# Redesigning a minibinder against Prp

The target was the ribosomal-processing cysteine protease Prp from Allobaculum.

Target sequence: MIRITVDLNQRNDIVSLQITGHADSAPYGKDLVCAGVSAVAITGLNAIDELFPDACDLECSNNRIRAAVRKPNAELQTALLMLATQLRNLAEDSAEYVTMETRQL

Starting binder sequence: SNMTPEEKIASTRARIKTSKSMIKMMREFIEKVESFLDNGLPESEEEEEEAEELLAEGQAALAALLANLAKKEALLAEQLS

The predicted pose of the binder on its target:
Amino acid sequence: MIRITVDLNQRNDIVSLQITGHADSAPYGKDLVCAGVSAVAITGLNAIDELFPDACDLECSNNRIRAAVRKPNAELQTALLMLATQLRNLAEDSAEYVTMETRQL
Amino acid sequence: SNMTPEEKIASTRARIKTSKSMIKMMREFIEKVESFLDNGLPESEEEEEEAEELLAEGQAALAALLANLAKKEALLAEQLS
């Protein structure tokens, strides 16, 4: 099961976005879906790094793919919302293999 | 914020490390899609076409990640000079 988690603060701003379970061995259907989710997440985090250097703590590994906001700003929030929306669309298209959770902190 | 030259170098090194991890994972994604296609595993023409599109997208993404890594390595060399 691929898990996408979005953490919101009290103002409903994204403070972190995380994917886990993307490196697990699974039936072929999950492997292709996992590859697609990982590609969207990786290219999204690379774009964030290019547009907002040092604004997020970024991690890309078999354990997790994560962006955690360090230097908040409104333009970064729009970019994170775009990425979260793309990931939500993937989760809805592949609900057998992908779950997405939004958490209020 | 005003970073010292040492802080700028450390930032660029960390961003390079992250970029290399992204590239490694993208290569693994491409390999999985290639294996899926090479082993004749699509169960329909539609599934095969979707996998071919994912492969092309992955290859394009990999090329972009490599170009961006090269830019960061050039920036580091400039910062060290």
């Amino acid at each position: 099961m691929i898990r996408i988690t979005v953490d919101l603060n009290q103002r409903n701003d994204i403070v972190s976005l995380q994917i886990t379970g993307h490196a697990d061995s699974a039936p072929y259907g999950k492997d292709l879906v996992c590859a697609g989710v990982s590609a969207v997440a990786i290219t999204g985090l690379n774009a964030i790094d290019e547009l907002f250097p040092d604004a997020c703590d970024l991690e890309c590994s078999n354990n997790r793919i994560r962006a955690a906001v360090r230097k908040p700003n409104a333009e970064l929030q729009t970019a994170l919302l775009m990425l979260a929306t793309q990931l939500r669309n993937l989760a809805e298209d592949s609900a057998e293999y992908v779950t997405m959770e939004t958490r209020q902190l | 914020s005003n970073m010292t030259p040492e802080e700028k170098i450390a930032s660029t090194r960390a961003r390079i490390k992250t970029s290399k991890s992204m590239i490694k994972m993208m290569r693994e994604f491409i390999e999985k899609v290639e294996s899926f296609l090479d082993n004749g595993l699509p169960e329909s023409e539609e599934e095969e076409e979707e996998a071919e599109e994912l492969l092309a997208e992955g290859q394009a993404a990999l090329a972009a990640l490599l170009a961006n890594l090269a830019k960061k390595e050039a920036l580091l060399a400039e910062q060290l000079s």

All structures and binding changes described here were computed by a model that assessed predicted interfaces, and none was measured.

## Round 1: Phe29His

Phe29, in the binder's first helix, lay against target Ala35 and Ala39. Histidine was predicted to be neutral, so the starting design remained the template, the best design so far. His29 kept the Ala35 contact and hydrogen-bonded to target Ser38, which may have offset losing Ala39.

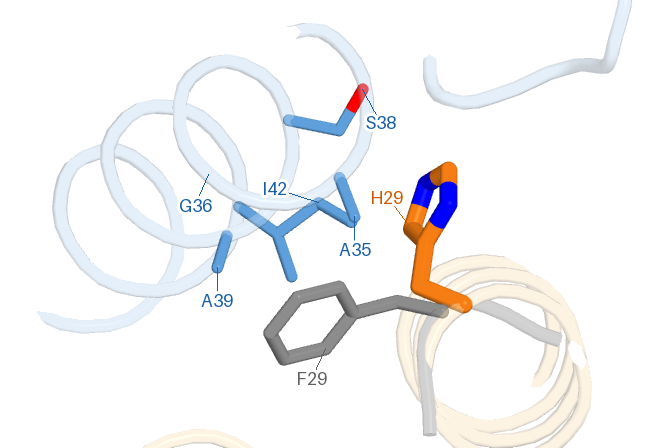
Phe29His beside target Ala35, Ser38 and Ala39, with the old side chain gray, the new one orange and target residues blue. The close-ups each come from a single predicted structure, whose polar contacts are dashed; only those that persist from model to model count as bonds in the text.

## Round 2: Lys72Arg

Lys72, in the binder's second helix, formed a salt bridge with target Asp49. The arginine variant scored far below the template and was dropped. The bridge survived, but binder Arg15 lost its packing against target Asp49 and Pro53. These modest shifts do not explain so large a penalty.

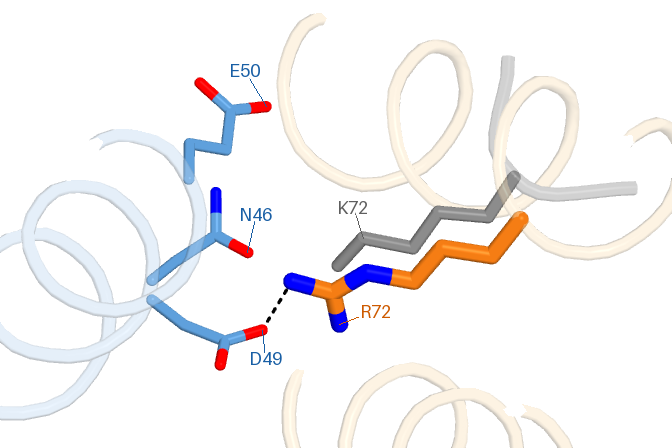
Lys72Arg with target Asn46, Asp49 and Glu50.

## Round 3: Arg15Asp/Ala51Val/Leu65Gly

Binder Arg15, in the first helix, formed a salt bridge with target Asp49 and touched Pro53. In the second helix, Ala51 met target Leu32 and Leu65 met target Asn46. This variant was a far poorer predicted binder and was discarded.

It could not be placed reliably on the target. Aspartate may repel Asp49, and glycine tends to destabilize helices, but no single change can be blamed.

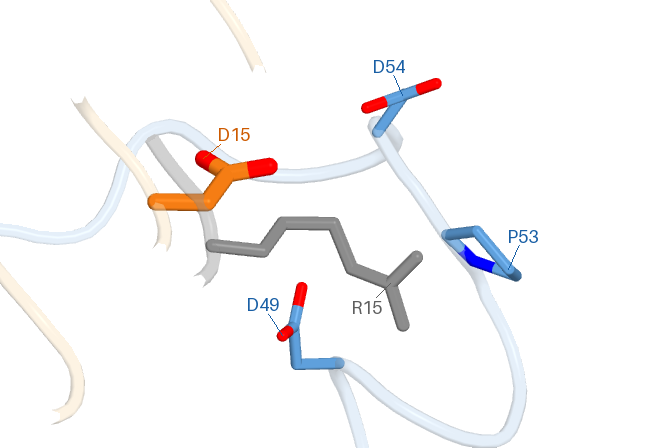
Arg15Asp with target Asp49, Pro53 and Asp54.

## Round 4: Arg15Gln/Met22Gln/Leu41Ser

Binder Arg15 paired with target Asp49, while Met22, further along the helix, sat among target Ile42, Leu45, Asn46 and Cys60. Leu41, in a binder loop, touched target Tyr28. The variant scored about level with the template, which was kept.

The binder shifted: Gln15 hydrogen-bonded to target Asp54, Gln22 retained only Ile42 and Cys60, and Ser41 made no lasting contact. New contacts from binder Thr18 to target Leu58 and Glu59 may have compensated.

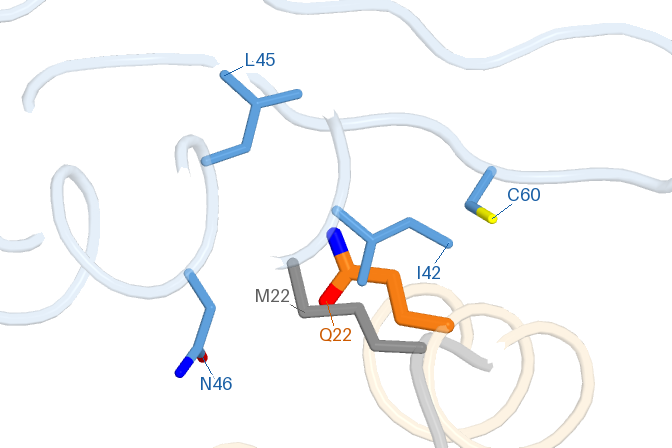
Met22Gln with target Ile42, Leu45, Asn46 and Cys60.

## Round 5: Glu28Asn/Phe29Arg/Ala51His

Binder Glu28 grazed target Asn62, its neighbor Phe29 covered target Ala35 and Ala39, and binder Ala51 met target Leu32. The predicted effect was negative, and the template stood.

Asn28 had no stable partner, and His51 still touched Leu32, although binder Phe36 no longer did. Arg29 contacted target Ala35 and Ser38 and hydrogen-bonded to the His22 backbone. A charge may suit this largely nonpolar patch poorly, though that change was not tested alone.

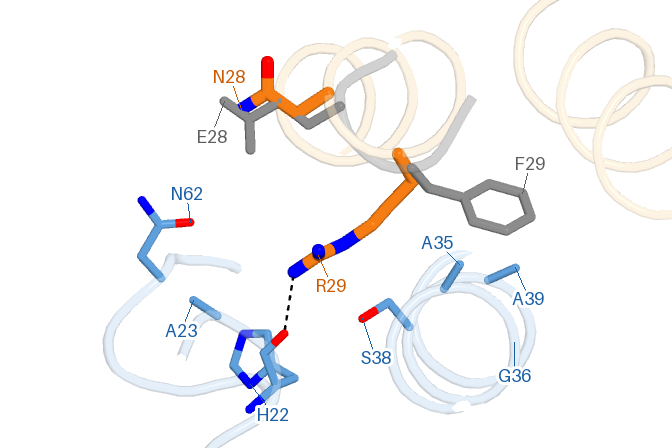
Glu28Asn/Phe29Arg with target His22, Ala35, Ser38, Ala39 and Asn62.

## Round 6: Lys72Ile

Isoleucine replaced the binder lysine that paired with target Asp49. The result was a better predicted binder and became the template.

Ile72 only brushed Asp49. Binder Thr18 gained packing and a backbone hydrogen bond at target Leu58, while binder Asn68 moved its hydrogen bonding from target Glu50 to Asn46 and Asp49. Since arginine had kept the salt bridge and fared badly, the bridge apparently mattered less than how the surrounding interface settled.

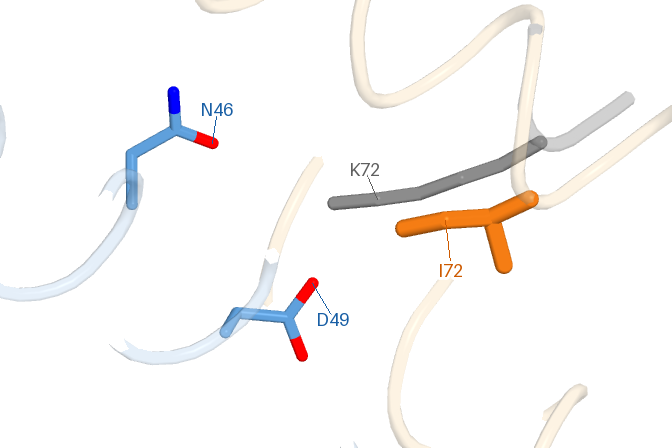
Lys72Ile with target Asn46 and Asp49.

## Round 7: Asn68Tyr

Asn68, in the binder's second helix, hydrogen-bonded to target Asn46 and Asp49. Tyrosine was predicted to be deleterious and was not kept.

Tyr68 lay against target Asn46, Asp49 and Glu50 and hydrogen-bonded to the acidic residues, while binder Arg15 lost touch with target Pro53. Despite the ring's extensive contacts, the compact amide may fit this polar site better.

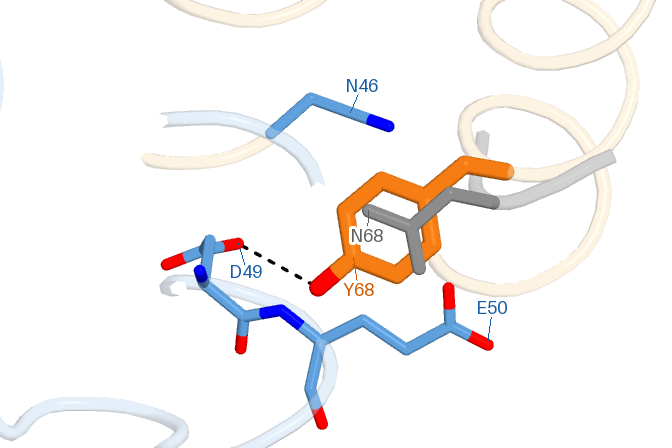
Asn68Tyr with target Asn46, Asp49 and Glu50.

## Round 8: Ser21Asn

Ser21, in the binder's first helix, rested against target Cys60. With asparagine, the predicted effect was negligible, leaving the template unchanged. Asn21 added a hydrogen bond to the Cys60 backbone, perhaps only repaying the cost of removing water from the amide.

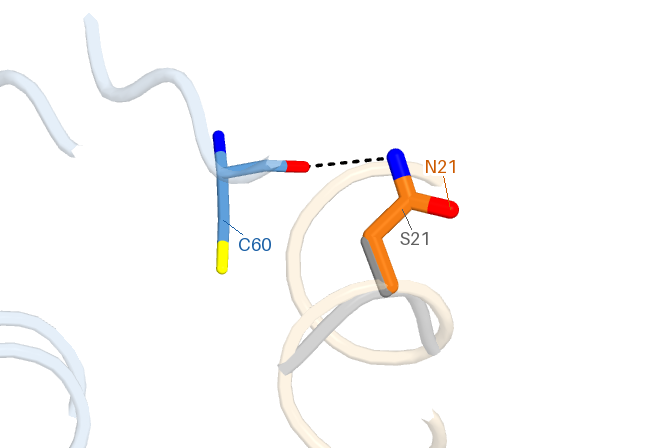
Ser21Asn with target Cys60.

## Round 9: Met22Phe/Met25Gln/Phe36Val

Along the binder's first helix, Met22 touched target Ile42, Leu45, Asn46 and Cys60; Met25 touched target Ile42, Cys60, Ser61 and Ile65; and Phe36 touched target Leu32. Together the changes were predicted to be neutral and were not adopted.

Phe22 kept methionine's partners, Gln25 lost Ile65 but hydrogen-bonded to the Ser61 backbone, and Val36 met target Tyr28 instead of Leu32. Gains and losses may have cancelled.

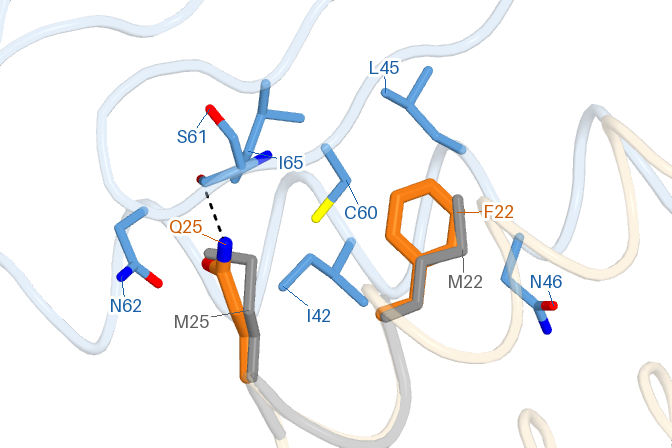
Met22Phe/Met25Gln with target Ile42, Leu45, Asn46, Cys60, Ser61 and Ile65.

## Round 10: Met25Tyr

Binder Met25 lay between target Ile42, Cys60, Ser61 and Ile65. The tyrosine variant was expected to bind about as well as the template, which stayed. Tyr25 kept Ile42 but turned toward target Ala39, hydrogen-bonding to Ser38 and the Ala35 backbone. It seemed to exchange one useful patch for another.

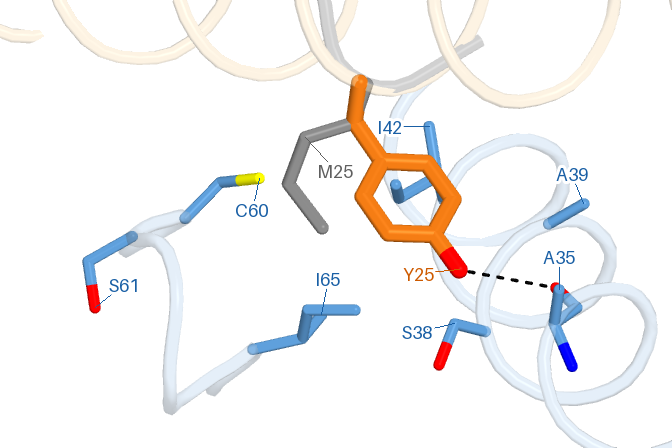
Met25Tyr with target Ala35, Ser38, Ala39, Ile42 and Cys60.

## Round 11: Ser21Asn/Met22Phe/Met25Gln

Binder Ser21, Met22 and Met25 all touched target Cys60, and both methionines also met target Ile42. This combination scored above the template and replaced it, carrying Lys72Ile along.

Asn21 and Gln25 hydrogen-bonded to the target backbone at Cys60 and Ser61, respectively, while Phe22 lay against target Ile42, Leu45, Asn46 and Cys60. Each change had already appeared in a neutral round. Small benefits may have added up, or Phe36Val may have masked a gain in round 9, so the credit belongs to the set.

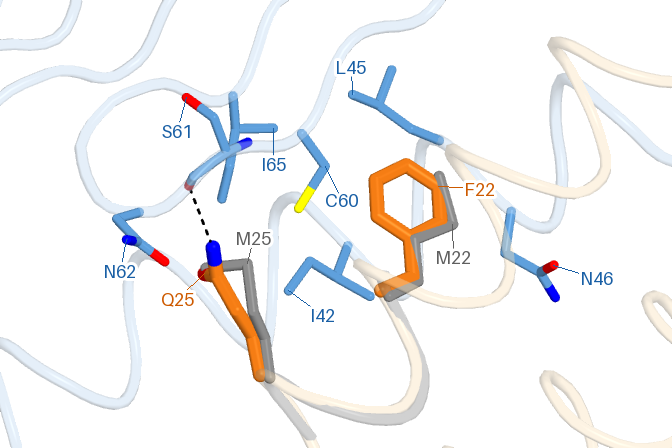
Met22Phe/Met25Gln with target Ile42, Leu45, Asn46, Cys60 and Ser61.

## Round 12: Phe22Asn/Glu47Gln/Ala61Glu

Binder Phe22 covered target Ile42, Leu45, Asn46 and Cys60. In the second helix, Glu47 and Ala61 made only glancing contact with target Gly29 and Thr43, respectively. Expected to be a much weaker binder, the variant was set aside.

Asn22 lost Leu45 and Asn46, Gln47 skimmed target Tyr28, and Glu61 pressed against Thr43. Lost nonpolar packing may have contributed, but glutamine at position 22 shed the same contacts in the neutral round 4, so the other changes may also have mattered.

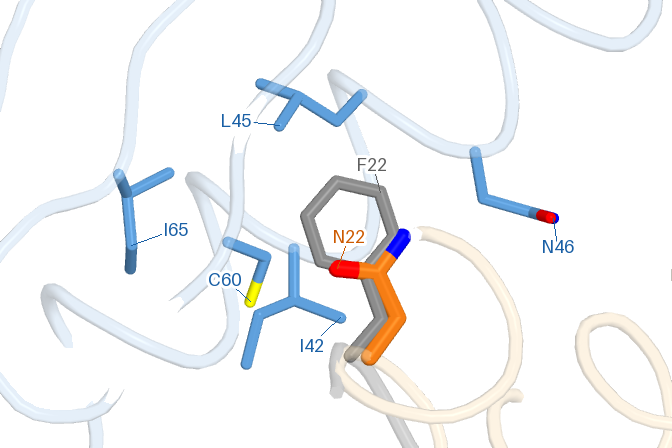
Phe22Asn with target Ile42, Leu45, Asn46 and Cys60.

## Round 13: Leu41Tyr

The binder's loop residue Leu41 leaned on target Tyr28. Tyrosine scored about the same and was not carried forward. It touched the same partner, suggesting that an aromatic ring offered little extra here.

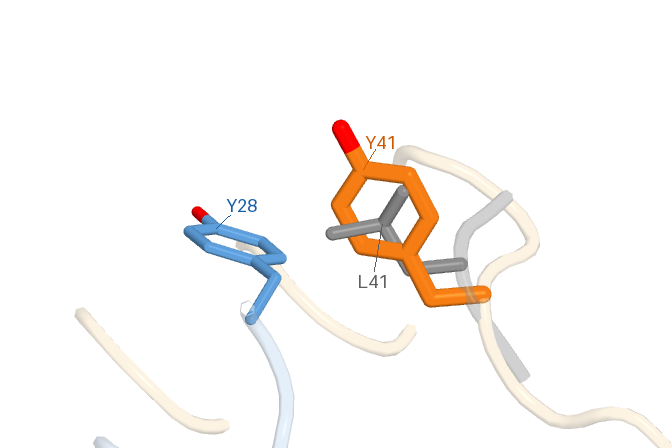
Leu41Tyr with target Tyr28.

## Round 14: Phe36Tyr

In this template, binder Phe36 contacted target Gly29 and Leu32. Adding a hydroxyl was predicted to be neutral, and phenylalanine stayed. Tyr36 lost Gly29 but held Leu32, which may be the more useful contact.

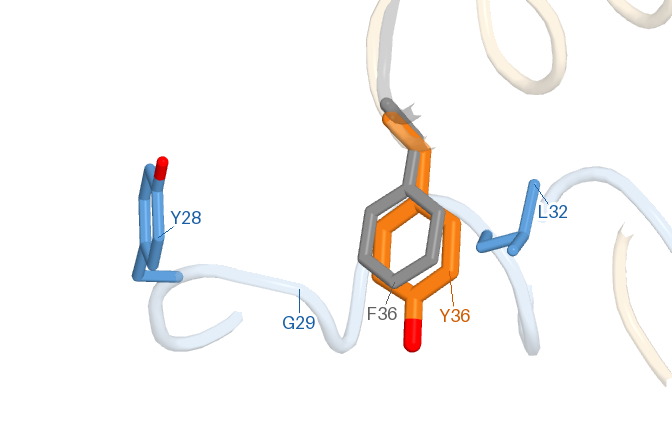
Phe36Tyr with target Tyr28, Gly29 and Leu32.

## Round 15: Phe29Pro

Binder Phe29 lay across target Ala35, Gly36 and Ala39. The predicted effect of proline was strongly negative, and the template was retained.

The binder adopted a different pose, with Pro29 against target Asp31 and Leu32. Proline lacks both a broad aromatic face and the backbone hydrogen a helix needs for bonding, so it probably disturbed packing and helix shape together.

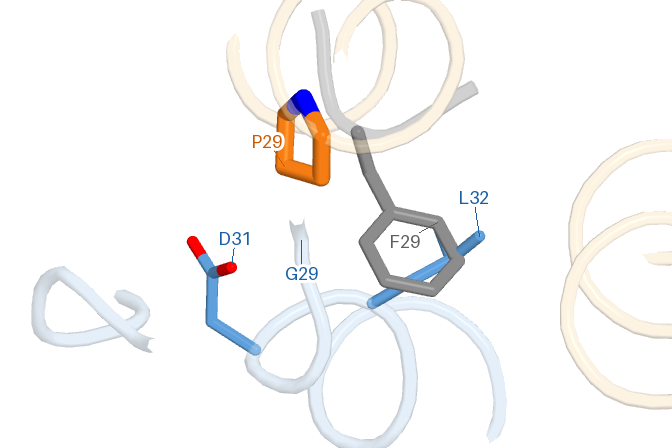
Phe29Pro with target Gly29, Asp31 and Leu32, the old binder laid onto the new pose.

## Round 16: Ser1Asp/Phe29Ser/Leu65His

Ser1, at the binder's tip, scarcely reached target Lys71. Binder Phe29 covered target Ala35, Gly36 and Ala39, and binder Leu65 touched target Ile42 and Asn46. The variant scored far below the template and was rejected.

No dependable pose emerged, so its contacts are unknown. Losing nonpolar side chains at positions 29 and 65 is a plausible cause, but the effects cannot be separated.

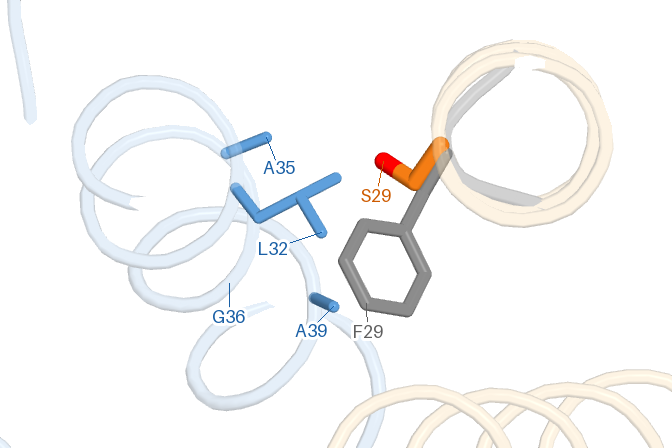
Phe29Ser with target Leu32, Ala35, Gly36 and Ala39, the variant laid onto the template's pose.

## The final design

The best design came from round 11 and carried Ser21Asn/Met22Phe/Met25Gln/Lys72Ile. It was a far better predicted binder than the starting design, with a confidently modelled interface.

Final binder sequence: SNMTPEEKIASTRARIKTSKNFIKQMREFIEKVESFLDNGLPESEEEEEEAEELLAEGQAALAALLANLAKIEALLAEQLS

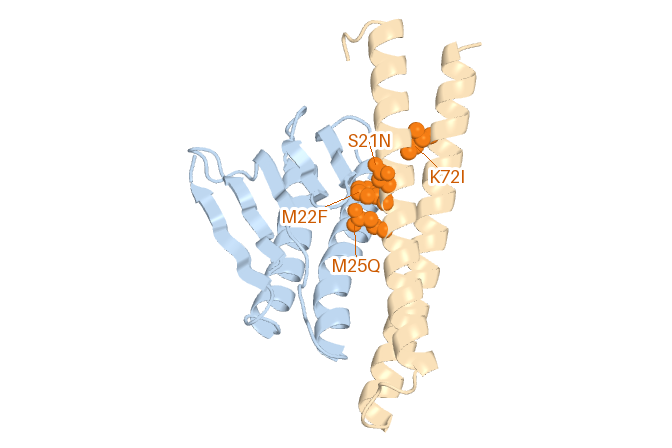
The final complex, with the target pale blue, the binder pale orange and side chains that differ from the start as orange spheres.

## What the predictions favor

The binder's first helix carried most of the interface. The predictions favored large nonpolar side chains along the target's helical face: Phe22 against target Ile42 and Leu45, Met26 against target Ala39 and Ile42, and a flat ring at position 29, phenylalanine or histidine, over target Ala35. Together with Phe22, they favored amides at binder positions 21 and 25 that reached the target backbone at Cys60 and Ser61.

Nearby, the preferred binder kept Arg15 paired with target Asp49, Thr18 bonded to the target's Leu58 backbone, and Leu65 and a compact Asn68 beside target Asn46. Isoleucine was preferred to a positive charge at binder position 72, while positions 36 and 41 tolerated substitution.

The predictions argued against proline at binder position 29, tyrosine at 68 and arginine at 72. Less certainly, because the changes came in groups, they disfavored aspartate at 15, asparagine at 22, arginine or serine at 29, and giving up Leu65. An added hydrogen bond or a preserved salt bridge did not by itself ensure better predicted binding.